The target was a Phage-Barnase-EndoU-ColicinE5/D-RelE like nuclease 3 domain-containing protein from Eubacteriales, possibly just one domain of it: MKTLNPNWNDLKKIAATRVPELLYQTEYSFVGLIDLNHHTISRCRLDAKSGEDFLTSTDSYERICELMKRLHIPPVDYDYFDSHNPLTKVKHALDTHGNYSYTLHHVKNNKEQIVRYNFVYFDKEQQLVLSTIQDISYLAYQDFVTGDLNRIGF

The starting binder was a nanobody of 122 residues: QVQLVESGGGSVQAGGSLRLSCAASGSISSFDVMGWYRQAPGKQRELVAAILINGGLMYADFVKGRFTISRDNAKNTVYLQMNSLKPEDTAVYYCKAEKLNWFSPLPDPDYWGQGTQVTVSS

A model of the two together, with the target as the first chain:
């Protein structure tokens, strides 16, 4: 397991307060906190009763990306995912544009969905990034019907 | 809710073989990843081998073809066949079962076995 942030206990308390404020009106299939310095990703448990339980399931960012790729991403999209997921790419995009997102297909239980990965700094000084994943499949259908689709599905 | 019980550890001379078993109290086909980890005295716990629900295999570099992970879904058991054992393989070996419920609002816990000691004498 990768080394945890030395301020982990303080981070848990701050994240429990700040992360829900940042997510107010959006439904997400995943919400996580990335530590760019230690290359970790922690799952945010939005139903936690206290800060002690808010950040769970801390793992290596690269391990989680590799597992997600092998389990959920169609092989035709491996190169696309590999070109977008590295933390160096994420950091560069955040430092340049203030946010970063990309869209690709996931497969779960033999069903295909279109998902959007989003990144924004949670705390730039501490190099902490808020990461979310949204199932946006219905937006592709909605855009097809309403006529405002760019390339949500690519 | 799922218990993992390792067996098959013990003492063996260098060059020998052991087969570790990890029996689950529930269906192992409900986990995305099942794997073996080891921890030697004074070292961090490290991955040895993993088998993914879709059949994919992962091995640590130090395995170098000496170990083979496999599963028997009917027996709810995962195996680690260890051949050509070296004194450096001496460690407690742990079975782990994971669901990557990163797309669910409620995470399931990871499950660990109690560990089984492997000792390789020179």
């Amino acid at each position: 397991m990768k080394t945890l942030n030395p301020n982990w206990n303080d981070l848990k308390k701050i994240a429990a307060t700040r992360v829900p404020e940042l997510l107010y009106q959006t439904e997400y299939s995943f919400v996580g906190l990335i530590d760019l310095n230690h290359h970790t990703i922690s799952r945010c448990r939005l139903d936690a009763k206290s800060g002690e339980d808010f950040l769970t399931s801390t793992d290596s960012y690269e391990r989680i990306c590799e597992l997600m790729k092998r389990l959920h991403i169609p092989p035709v999209d491996y190169d696309y995912f590999d070109s977008h997921n590295p933390l160096t790419k994420v950091k560069h995009a955040l430092d340049t544009h203030g946010n970063y997102s990309y869209t690709l297909h996931h497969v779960k239980n033999n069903k295909e969905q279109i998902v959007r990965y989003n990144f924004v700094y949670f705390d730039k000084e501490q190099q902490l990034v808020l990461s979310t994943i949204q199932d946006i499949s219905y937006l592709a259908y909605q855009d097809f019907v309403t006529g405002d689709l760019n390339r949500i599905g690519f | 809710q799922v218990q993992l019980v390792e067996s098959g550890g013990g003492s063996v001379q260098a060059g020998g073989s052991l087969r570790l078993s990890c029996a689950a109290s529930g269906s192992i086909s409900s986990f995305d990843v099942m794997g073996w980890y080891r921890q030697a005295p004074g070292k961090q716990r490290e991955l040895v081998a993993a088998i993914l629900i879709n059949g994919g295999l992962m091995y640590a570099d130090f395995v170098k073809g000496r170990f083979t992970i496999s599963r028997d879904n009917a027996k709810n058991t995962v195996y680690l066949q260890m051949n050509s054992l070296k004194p450096e393989d001496t460690a407690v070996y742990y079975c782990k079962a994971e669901k990557l419920n990163w797309f669910s609002p409620l995470p399931d816990p990871d499950y660990w076995g109690q560990g089984t000691q492997v000792t390789v004498s020179s």

The site centred on a target helix, where the hydrophobic Ile64, Leu67, Met68 and Leu71 lay among Arg63, Arg70 and His72. Nearby strands contributed Ser29, Phe30, Arg43 and His106. The nanobody approached mainly through its CDR2 and CDR3 loops. Numbering is sequential along each chain and follows no antibody convention.

All structures and binding outcomes here were computed, and none was measured. Each mutant was built from the best design so far, called the template, and compared with it.

The first mutant changed glutamate 98 to arginine in CDR3. Glu98 had formed a salt bridge with the target's Arg63 while lying near its Asp59. Put simply, the swap was predicted to make the binder stick less tightly, and it was dropped. No reliable pose emerged, but facing Arg63 with another positive charge probably cost more than Asp59 could repay.

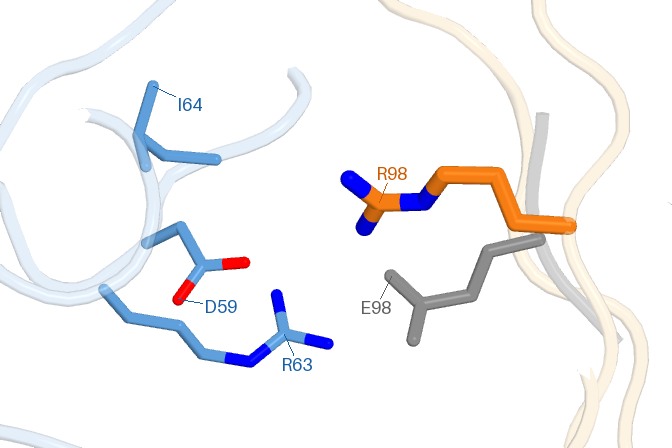
Glutamate 98 to arginine, with the old side chain in gray, the new one in orange and target residues Asp59, Arg63 and Ile64 in blue. Dashes in these pictures mark polar contacts in a single prediction; some don't hold up in repeat predictions, and the text doesn't count them.

The next mutant combined asparagine 54 to serine, leucine 57 to tyrosine and proline 107 to arginine. In CDR2, Asn54 had hydrogen-bonded to the backbone of target Arg70, a residue that Leu57 grazed. In CDR3, Pro107 had rested on target Arg43. The predicted result was a loss of binding relative to the template. With no dependable structure, the loss could not be traced to one swap.

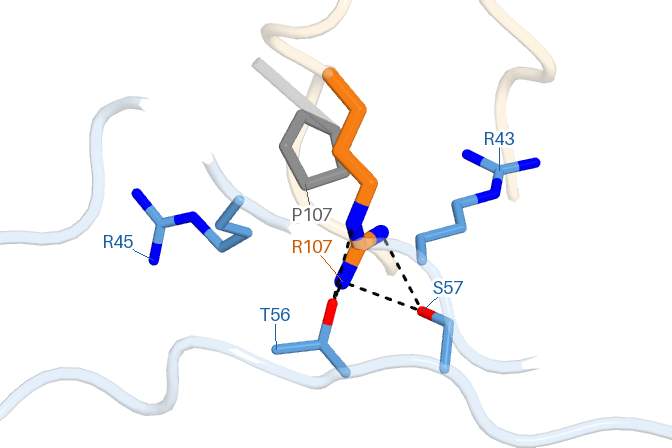
Proline 107 to arginine, beside target Arg43, Arg45, Thr56 and Ser57.

Leucine 106 to glycine removed a CDR3 side chain that had only brushed target Arg43 and Asp47. In the prediction, engagement with the target intensified, and this mutant became the template. The backbone of Gly106 now hydrogen-bonded to Arg43. The binder's Pro107 left that arginine, while its Asp108 gained a salt bridge there and a hydrogen bond to target Ser57. Glycine's flexibility may have let the loop settle differently against the strand.

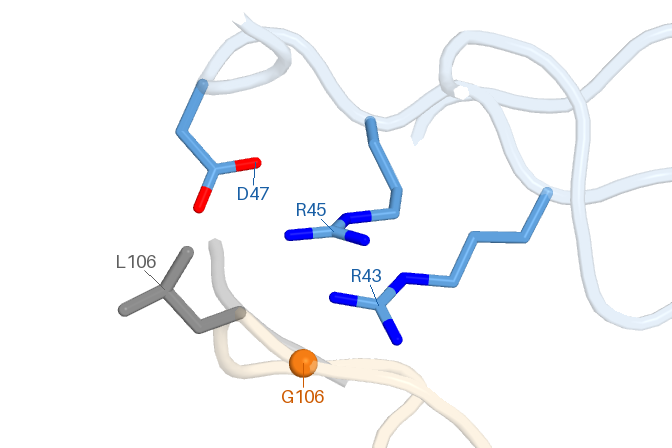
Leucine 106 to glycine, beside target Arg43, Arg45 and Asp47.

Aspartate 32 to serine, leucine 100 to valine and glycine 106 to arginine came together. Asp32 in CDR1 had skimmed target Leu71, Leu100 in CDR3 had leaned on target Leu67, and Gly106 had made the backbone bond to Arg43. Against the template, predicted binding was judged far worse. No convincing pose was found. Shortened hydrophobic reach at 100 and a positive charge near Arg43 were both plausible causes.

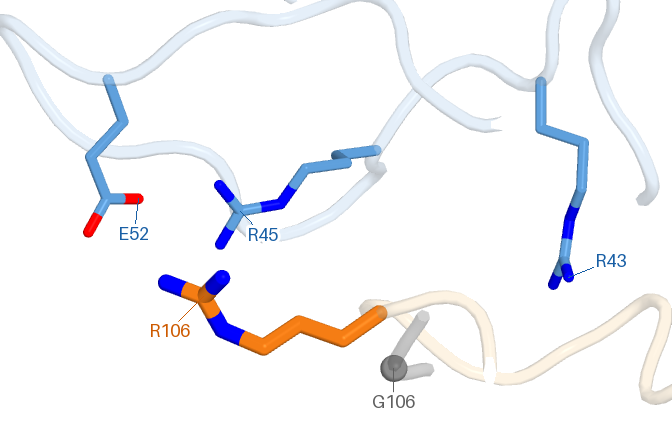
Glycine 106 to arginine, beside target Arg43, Arg45 and Glu52.

Another mutant carried glycine 56 to tyrosine, tryptophan 102 to phenylalanine and aspartate 108 to proline. Gly56 in CDR2 had made no lasting contact. In CDR3, Trp102 had lain against target Phe30 and Ile64, and Asp108 had held Arg43 and Ser57. The computed strength of binding grew, and all three swaps entered the template.

Tyr56 lay along target Arg70 and hydrogen-bonded to it. Phe102 nestled among target Ile64, Leu67, Met68 and His72, and Pro108 rested on Arg43 and Ser57. The binder gained a backbone bond from Leu100 to Arg43, but lost those from Ser104 and Gly106 to Arg43 and from Leu57 to Arg70. A better aromatic fit along the helix may have outweighed the lost polar contacts, though no swap could be credited alone.

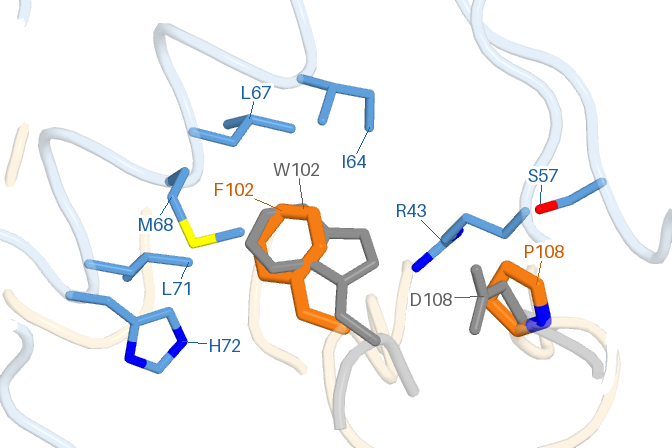
Tryptophan 102 to phenylalanine and aspartate 108 to proline, with target Arg43, Ser57, Ile64, Leu67, Met68 and His72.

Tyrosine 56 to isoleucine was then joined with glutamate 98 to lysine and phenylalanine 103 to histidine. Tyr56 had held Arg70, Glu98 had paired with Arg63, and Phe103 in CDR3 had touched target Ser29, Met68, His72, His106 and Lys108. The swaps weakened predicted binding and were discarded. The nanobody adopted a different pose, with Lys98 at target Asp143 and Phe144, His103 on target Tyr80, and Ile56 without a steady partner. Disturbing three contact points at once probably made the original site less attractive.

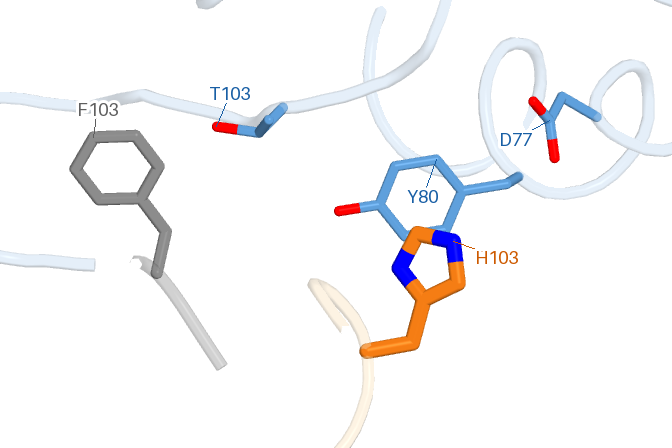
Phenylalanine 103 to histidine, with target Asp77, Tyr80 and Thr103.

Leucine 52 to serine altered a CDR2 residue that had covered target Leu67, Arg70 and Leu71. Put simply, this binder was expected to stick far less tightly than the template. Ser52 scarcely reached Leu71. The binder's Val33 and Met58 now met Leu67, and Tyr56 moved its hydrogen bond from Arg70 to target Glu66. These adjustments apparently could not replace leucine's nonpolar cover of the helix.

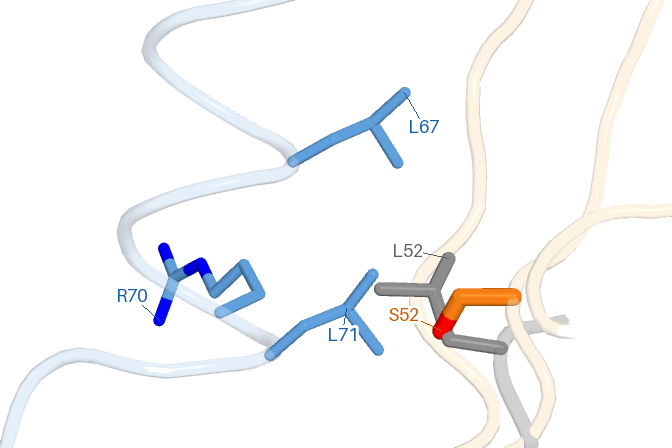
Leucine 52 to serine, facing target Leu67, Arg70 and Leu71.

Leucine 52 to aspartate put an acid in place of the same helix contact. When binding was modelled, the result was a large loss relative to the template, with no trustworthy pose. Aspartate could in principle pair with Arg70, but stripping water from a charge beside two leucines was probably too costly.

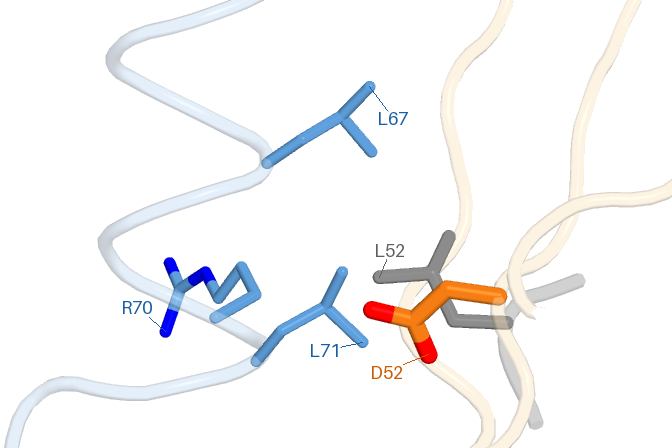
Leucine 52 to aspartate, facing target Leu67, Arg70 and Leu71.

Phenylalanine 103 to leucine replaced the ring that had spanned the target's helix, at Met68 and His72, and its strands, at Ser29, His106 and Lys108. Modelled engagement faded sharply, and the template stood. Leu103 kept only Ser29 and Lys108. Hydrophobicity alone seemed insufficient here, and the ring's length and flat face were probably needed to reach both surfaces.

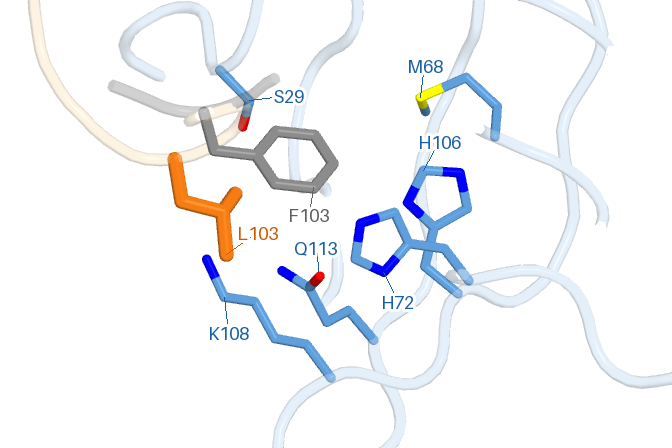
Phenylalanine 103 to leucine, among target Ser29, Met68, His72, His106 and Lys108.

Tyrosine 56 to methionine exchanged the side chain that had both lain against Arg70 and hydrogen-bonded to it. Compared with the template, computed binding was judged far worse. The binder could not be placed with confidence. Methionine lacks both a hydroxyl and an aromatic face, either of which may have mattered beside an arginine.

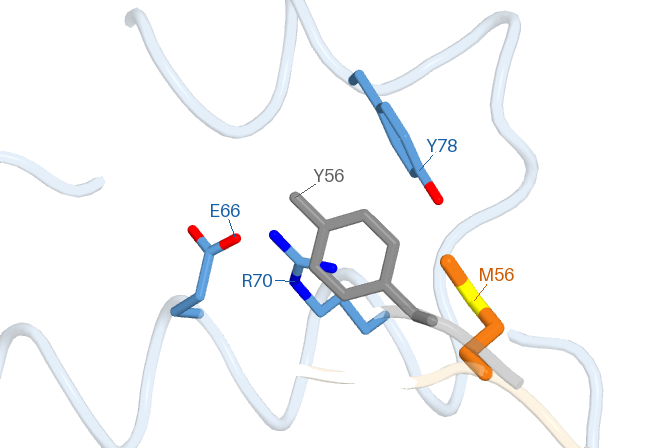
Tyrosine 56 to methionine, near target Glu66, Arg70 and Tyr78.

Leucine 52 to lysine returned to the position over Leu67, Arg70 and Leu71. The predicted strength of binding shrank greatly, and no clear pose emerged. Repulsion from Arg70 may have contributed. However, neutral, acidic and basic polar replacements had now all fared badly, so lost hydrophobic packing was the simplest shared explanation.

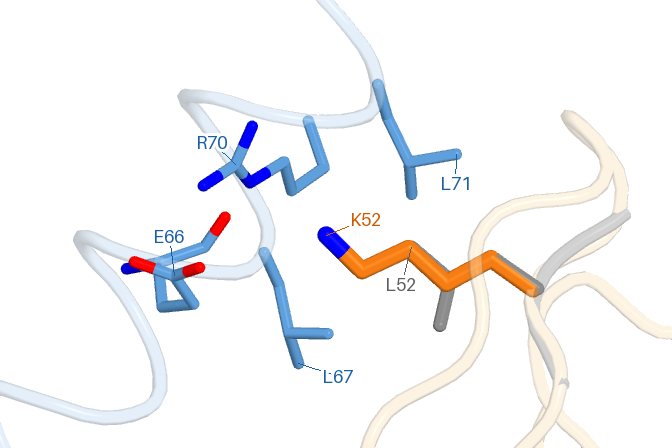
Leucine 52 to lysine, with target Glu66, Leu67, Arg70 and Leu71.

Valine 33 to alanine in CDR1 accompanied proline 105 to leucine and glycine 106 to proline in CDR3. The old residues had touched the target only lightly: Val33 at Leu67, Pro105 at Leu46 and Asp47, and Gly106 at Arg45. The swaps greatly weakened modelled binding and were not kept. The pose shifted, with Leu105 against target Trp8, Tyr28, Phe30 and Val31, Pro106 on Arg45, and Ala33 free of steady contact. Despite further gains, including a salt bridge from binder Lys96 to target Asp59, Phe102 lost Ile64 and Leu67, and Leu52 lost Arg70. The new contacts seemed to come at the expense of the helix.

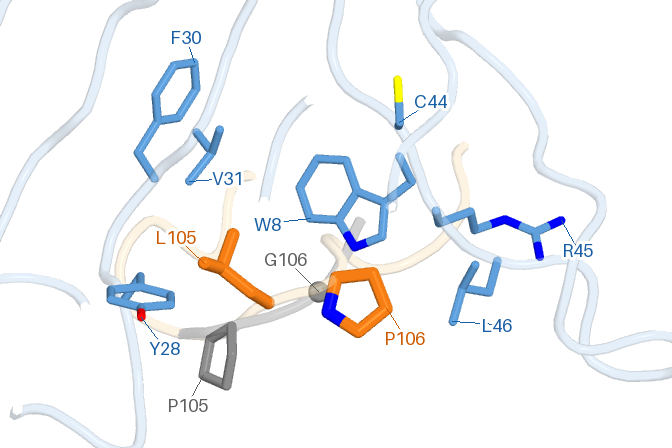
Proline 105 to leucine and glycine 106 to proline, with target Trp8, Tyr28, Phe30, Val31 and Arg45.

Proline 107 to lysine changed a CDR3 residue that by now rested on target Thr56. Put simply, the swap was predicted to make the binder stick more tightly, and it joined the template. Lys107 lay against target Ser57, Ser104 regained its backbone bond to Arg43, and Pro105 settled on Asp47. No new salt bridge appeared, so release of proline's backbone constraint may have mattered more than charge. Arginine at this position had been tried only alongside other swaps, on an earlier template.

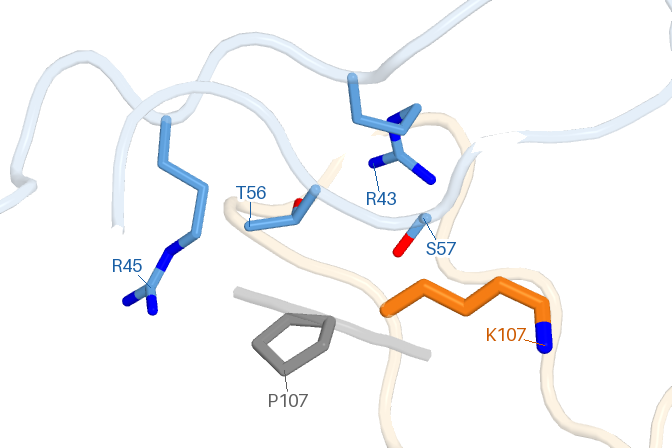
Proline 107 to lysine, beside target Arg43, Arg45, Thr56 and Ser57.

Lysine 96 to tryptophan, serine 104 to glutamate and lysine 107 to aspartate all fell in CDR3. Lys96 had sat near the similarly charged target Arg63, Ser104 had bonded to Arg43, and Lys107 had touched Ser57. The computed result was a large loss of binding relative to the template. In a different pose, Trp96 found no steady partner, Glu104 grazed target Tyr28 and Ser29, and Asp107 met target Arg45. The contacts did not reveal which swap was responsible.

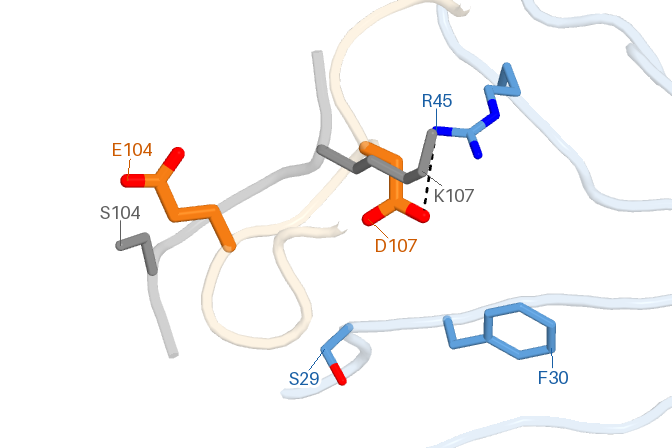
Lysine 107 to aspartate and serine 104 to glutamate, with target Ser29, Phe30 and Arg45.

Valine 33 to leucine was combined with leucine 100 to tyrosine and glycine 106 to arginine. Val33 had brushed Leu67, Leu100 had pressed against it while its backbone bonded to Arg43, and Gly106 had skimmed Arg43 and Arg45. Predicted engagement faded steeply from the template's level, leaving no reliable pose. Crowding around Leu67 or repulsion from the target's arginines could have been responsible.

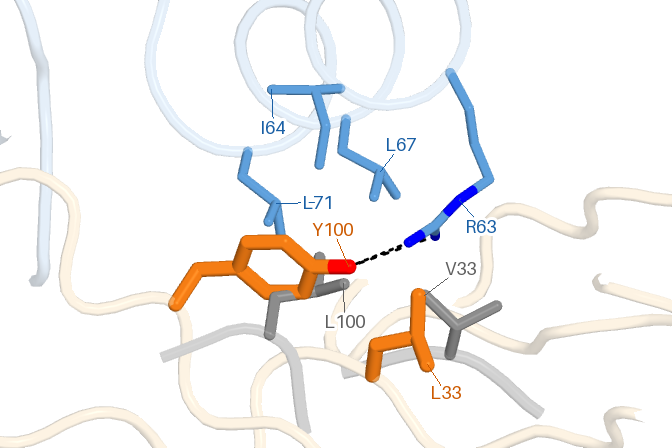
Leucine 100 to tyrosine and valine 33 to leucine, with target Arg63, Ile64, Leu67 and Leu71.

Leucine 100 to alanine trimmed that same side chain over Leu67, with no other swap. Against the template, expected binding was judged far worse, and the pose was uncertain. Because alanine can still make a backbone hydrogen bond, the loss pointed to leucine's hydrophobic bulk.

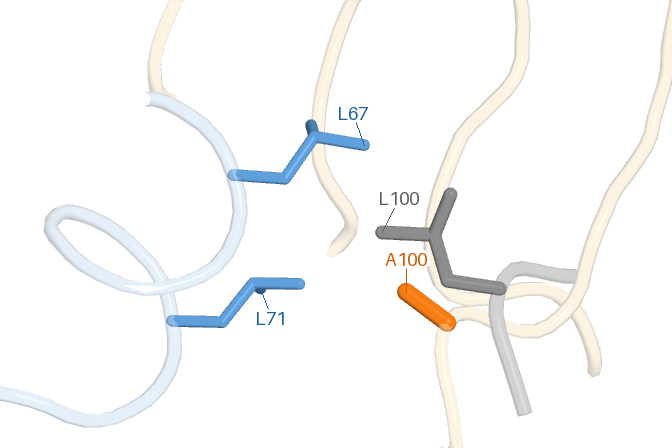
Leucine 100 to alanine, near target Leu67 and Leu71.

The best design overall was the template that gained Lys107: QVQLVESGGGSVQAGGSLRLSCAASGSISSFDVMGWYRQAPGKQRELVAAILINGYLMYADFVKGRFTISRDNAKNTVYLQMNSLKPEDTAVYYCKAEKLNFFSPGKPPDYWGQGTQVTVSS

It carried glycine 56 to tyrosine, tryptophan 102 to phenylalanine, leucine 106 to glycine, proline 107 to lysine and aspartate 108 to proline. Its predicted binding was far better than that of the starting nanobody, although confidence in the modelled interface was only moderate.

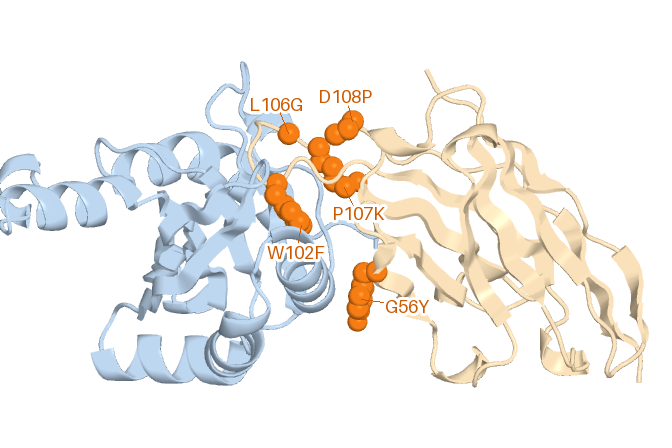
The whole final complex, with the target in pale blue, the binder in pale orange and the side chains that differ from the start as orange spheres.

For this target, the predictions favored a binder that covered the helix with hydrophobic side chains of suitable size. Single swaps supported leucines at 52 and 100 over target Leu67, tyrosine at 56 against target Arg70, and phenylalanine at 103 between helix and strands. They also favored glutamate over arginine at 98, opposite target Arg63. Phenylalanine at 102 fitted against target Phe30 and the helix, though its contribution was never isolated. Further along CDR3, glycine at 106 and lysine at 107 were preferred, perhaps because they helped the loop offer its backbone to target Arg43. The changes to avoid were polar or charged residues at 52, smaller side chains at 100 or 103, loss of the tyrosine at 56, and combinations that won new contacts by giving up those on the helix.